A binder for this site on small ribosomal subunit protein uS15 from Cutibacterium acnes faces mixed chemistry: helices carrying charged side chains, a few nonpolar and aromatic groups among them, and a loop containing histidine and proline. Covering such a surface means displacing water from polar groups and making up the cost with new contacts. The structures here are computed, and every outcome is a prediction drawn from the modeled interface, with nothing measured.

Target sequence: MDAAEKKKIIEEYATHPGDTGSPDVQVAILTKRIAELTEHLKVHKGDHHSRRGLMLMVGQRRRLLNYIAKNDIEHYRELIARLGLRR

Starting nanobody (VHH): AVQLQASGGGFVQPGGSLRLSCAASGFVSNIEYVGWFRQAPGKEREFVSYIRLSKDSGYYEDSVKGRFTISRDNSKNTVYLQMNSLRAEDTATYYCAAYVRITGSRFYRIYWGQGTQVTVSS

Numbering is sequential along each chain and follows no antibody scheme. Initially, binder Y33, F37, F47, Y50 and Y99 gather around target P17. In CDR3, F107 rests against target Y13, H75, E78, L79 and R82, while framework R45 forms a salt bridge with target E11. Every change below is in the binder and is made on the current lead, the best design so far.

Step 1 combines Y108L, R109S and I110V in CDR3. Y108 touches target T15, I110 touches target E11, and R109 has no lasting contact. The set is predicted to boost binding and becomes the current lead. L108 and V110 keep the same partners. Binder R45 loses its salt bridge, but binder E44 pairs with target K7, W112 hydrogen-bonds to target E11, and Y99 reaches target H16. Smaller side chains may let the surfaces settle together, though no single change can take the credit.

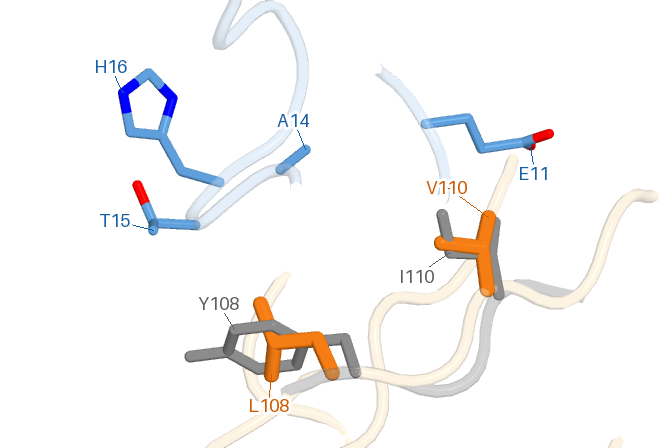
Y108L and I110V beside target E11, A14, T15 and H16, with old side chains gray, new ones orange and target residues blue. Here and below, any dashes link polar atoms that lie close in one sampled model; only those that persist from model to model count as bonds in the text.

Step 2 tries N30S, S105T and L108R. N30 in CDR1 has no regular partner, S105 hydrogen-bonds to target E78, and L108 leans on target T15. Predicted binding is about the same, so the current lead stays. T105 only grazes E78, R108 adds a hydrogen bond to the T15 backbone, and the R45 salt bridge returns. Gains and losses may cancel.

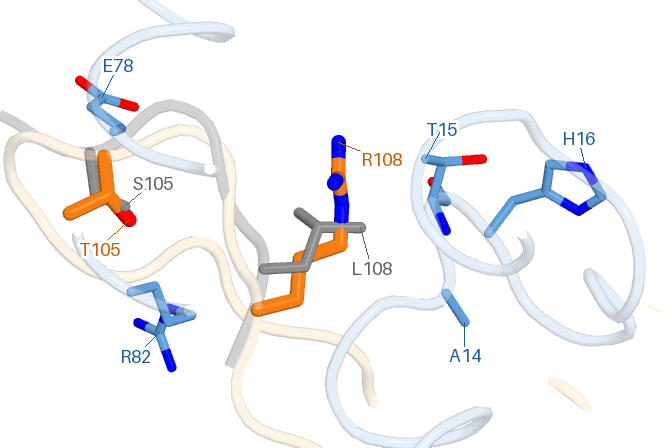
L108R and S105T with target A14, T15, H16, E78 and R82.

Step 3 is K55D, a charge reversal at a CDR2 position without sustained target contact. It is predicted to be harmless but is not kept. D55 finds no partner either. The bridge from binder E44 to target K7 disappears, suggesting that it contributes little.

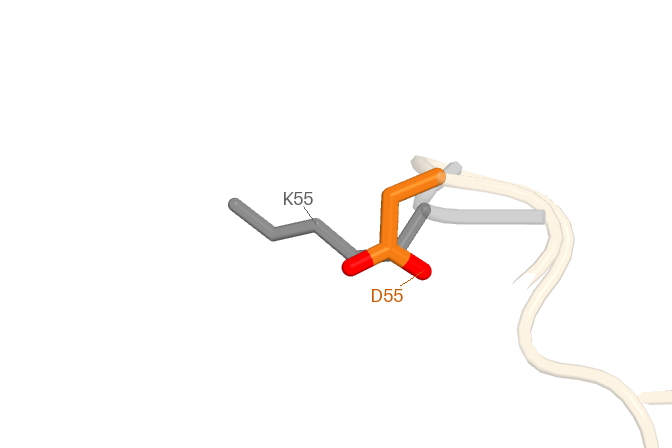
K55D, with no target residue near enough to draw.

Step 4 brings together Y50Q, R106N and F107N. Y50 in CDR2 lies against target H16 and P17. R106 contacts target D72, E74 and H75, forming a salt bridge to D72 and a backbone hydrogen bond to E78, while F107 covers its helical patch. The combination is expected to hurt badly and is dropped. No reliable bound arrangement emerges. Short amides probably cannot replace so much packing surface, but their individual effects are unresolved here.

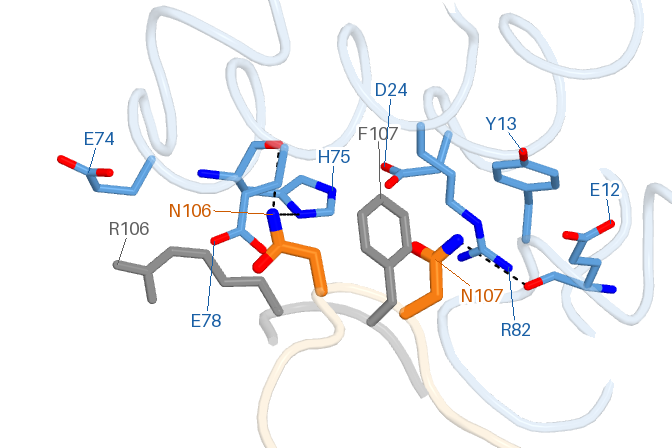
F107N and R106N among target residues including Y13, E74, H75, E78 and R82.

Step 5 makes F107D alone, replacing the ring that meets target Y13, H75, E78, L79 and R82. This is predicted to diminish binding sharply, and the current lead stands. Again the nanobody cannot be placed with confidence. Aspartate removes a broad nonpolar face and would put negative charge near E78, both plausible costs.

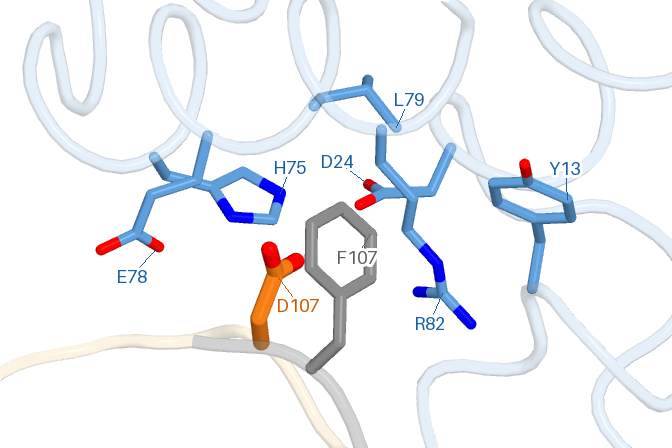
F107D with target Y13, D24, H75, E78, L79 and R82.

Step 6 applies S105R, F107H and L108M where the binder meets target E78, the helical patch and T15, respectively. The trio is predicted to be harmful and is set aside. H107 hydrogen-bonds to E78 and still touches R82, but gives up target Y13, H75 and L79. R105 and M108 make only glancing contacts. Polar bonds seem a poor trade for phenylalanine's packing, although the other changes may share the blame.

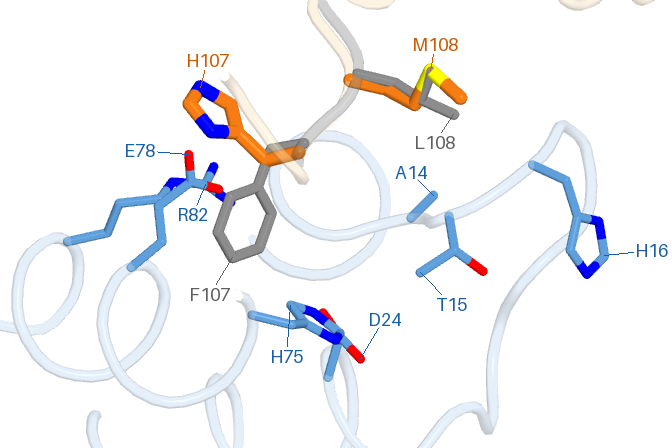
F107H and L108M near target residues including T15, H75, E78 and R82.

Step 7 joins K55D with L108N and V110I. K55 has no steady partner, while L108 and V110 touch target T15 and E11. These changes are expected to hurt and are not carried forward. N108 and I110 merely brush those partners, binder Y99 leaves target H16, and R106 loses its backbone bond to target E78. Since K55D alone is neutral, poorer fit at 108, 110 or both is the likely cause.

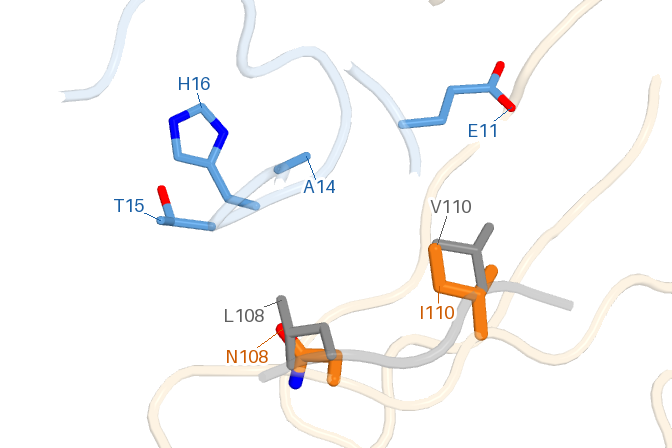
L108N and V110I alongside target E11, A14, T15 and H16.

Step 8 is Y50V, at the tyrosine lying against target H16 and P17. It is predicted to be very harmful and is discarded. The complex has no dependable geometry from which to read contacts. A short, branched valine probably cannot cover those two rings as tyrosine does, which could also apply to glutamine in step 4.

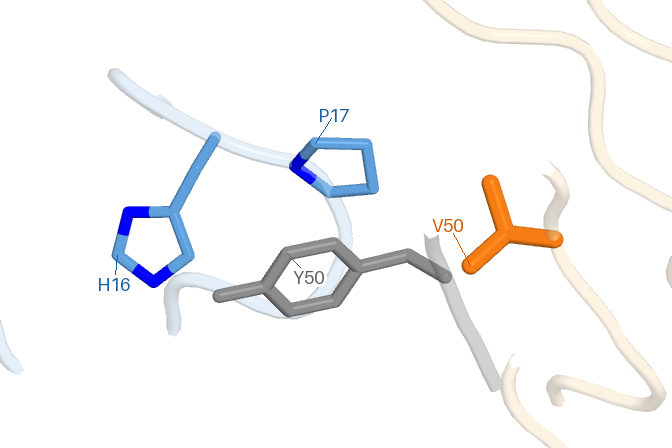
Y50V next to target H16 and P17.

Step 9 introduces T103P at a CDR3 residue with no persistent target contact. It is expected to help slightly and joins the current lead. P103 has no partner either, so contacts do not explain the gain. Proline restricts the backbone and might favor the loop's bound shape.

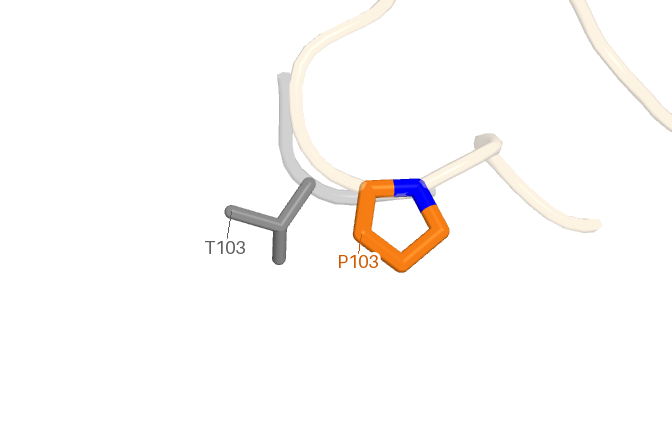
T103P, with no target residue within drawing range.

Step 10 tests V28I in CDR1, where valine does not steadily engage the target. Predicted binding hardly moves, and valine stays. I28 also lacks a partner. Binder R45 comes near the similarly charged target K7, without evident cost.

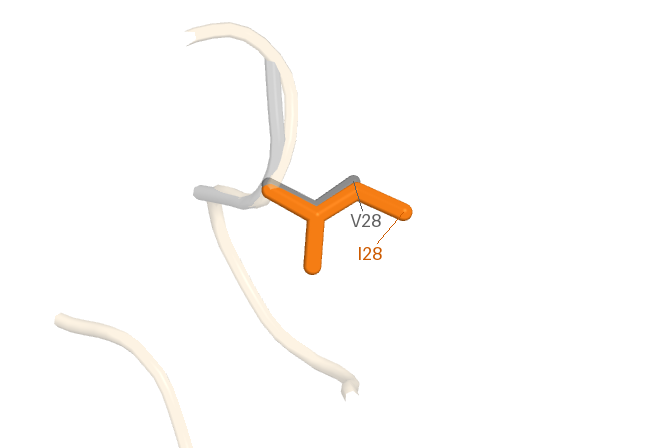
V28I, with no target residue close enough to appear.

Step 11 combines R52K, L108P and V110I. R52 in CDR2 has no stable contact, while L108 and V110 sit against target T15 and E11. The set is predicted to diminish binding greatly and is rejected. P108 still touches T15, but I110 scarcely reaches E11, and binder R106 loses its bonds to target D72 and E78. New R45 contacts with target K7 and E11 do not compensate. Proline at this position may distort the adjoining stretch of CDR3.

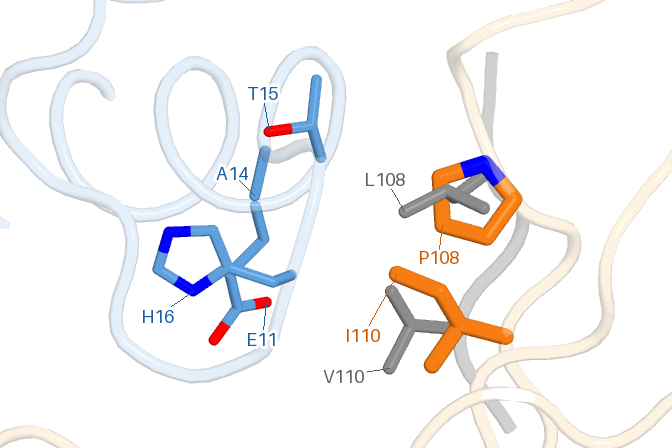
L108P and V110I with target E11, A14, T15 and H16.

Step 12 takes R52K by itself, at that same unengaged position. It is predicted to be neutral, leaving the current lead in place. K52 makes no lasting contact, though binder R106 picks up target E74. The loss in step 11 therefore probably comes from the CDR3 changes.

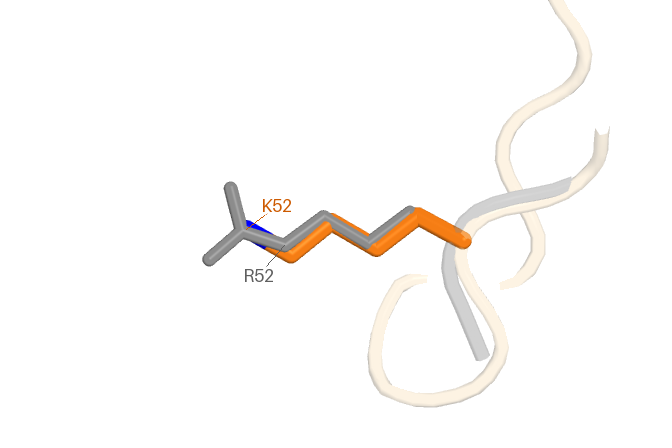
R52K, with no target residue close enough to show.

Step 13 makes S105T, L108Q and V110I, at residues that contact target E78, T15 and E11 in turn. Together they are expected to hurt, and the current lead is retained. T105 rests on E78 and Q108 hydrogen-bonds to the T15 backbone. However, I110 only skims E11, binder W112 loses its hydrogen bond there, and R106 loses its bonds to target D72 and E78. Each return to I110 accompanies a predicted loss, but always alongside a change at 108, so the two cannot be separated.

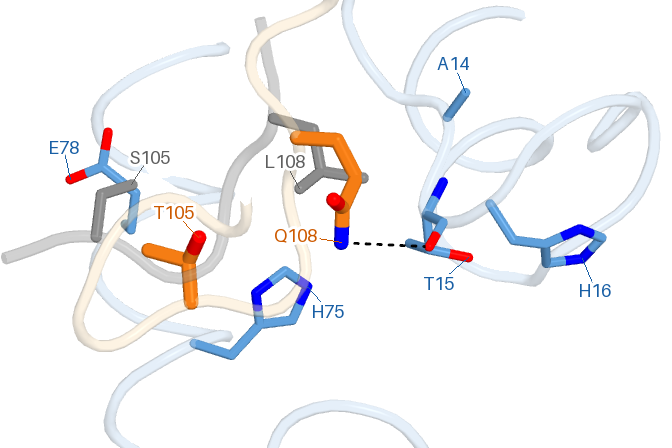
L108Q and S105T beside target A14, T15, H16, H75 and E78.

Step 14 isolates S105T, at the serine that hydrogen-bonds to target E78. This change is predicted to boost binding and enters the current lead. T105 trades that hydrogen bond for packing against E78, and the backbone bond from binder R106 also goes. Threonine's extra methyl may offer a fit worth more than bonds that compete with water. In steps 2 and 13, companion changes may have masked the benefit, although step 2 also lacks P103.

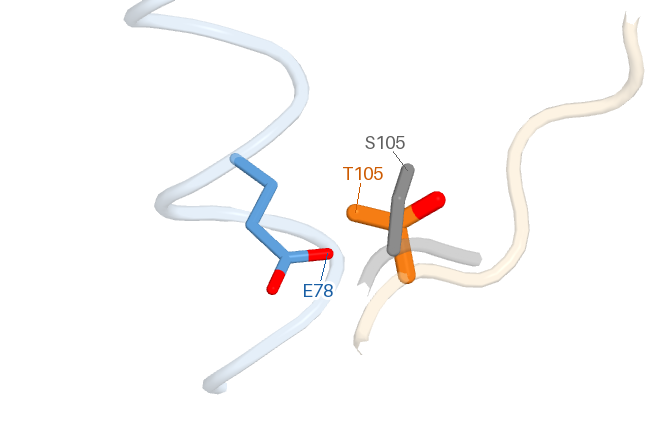
S105T beside target E78.

The best design overall carries T103P, S105T, Y108L, R109S and I110V. It is predicted to bind far better than the start, and its interface is modeled with confidence.

Final sequence: AVQLQASGGGFVQPGGSLRLSCAASGFVSNIEYVGWFRQAPGKEREFVSYIRLSKDSGYYEDSVKGRFTISRDNSKNTVYLQMNSLRAEDTATYYCAAYVRIPGTRFLSVYWGQGTQVTVSS

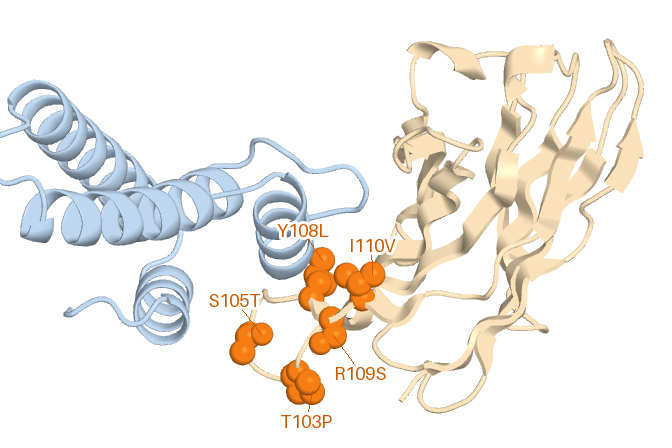
The whole final complex, with the target pale blue, the binder pale orange and side chains that differ from the start as orange spheres.

For this target, the predictions favor two aromatic anchors: binder F107 against target H75, E78, L79 and R82, and binder Y50 against target H16 and P17, with Y33, F37, F47 and Y99 completing the binder's cradle around that proline. Nearby, they favor threonine at 105 against target E78 and, as a pair, leucine at 108 and valine at 110 against target T15 and E11. The best model also has binder R106 paired with target D72 and W112 bonded to target E11, though neither is tested alone. Proline at 103 offers a small predicted benefit, while the isolated changes at 28, 52 and 55 offer none. The predictions argue against small or polar replacements at the anchors, against an amide or proline at 108 combined with isoleucine at 110, and against giving up close packing just to add a hydrogen bond or salt bridge.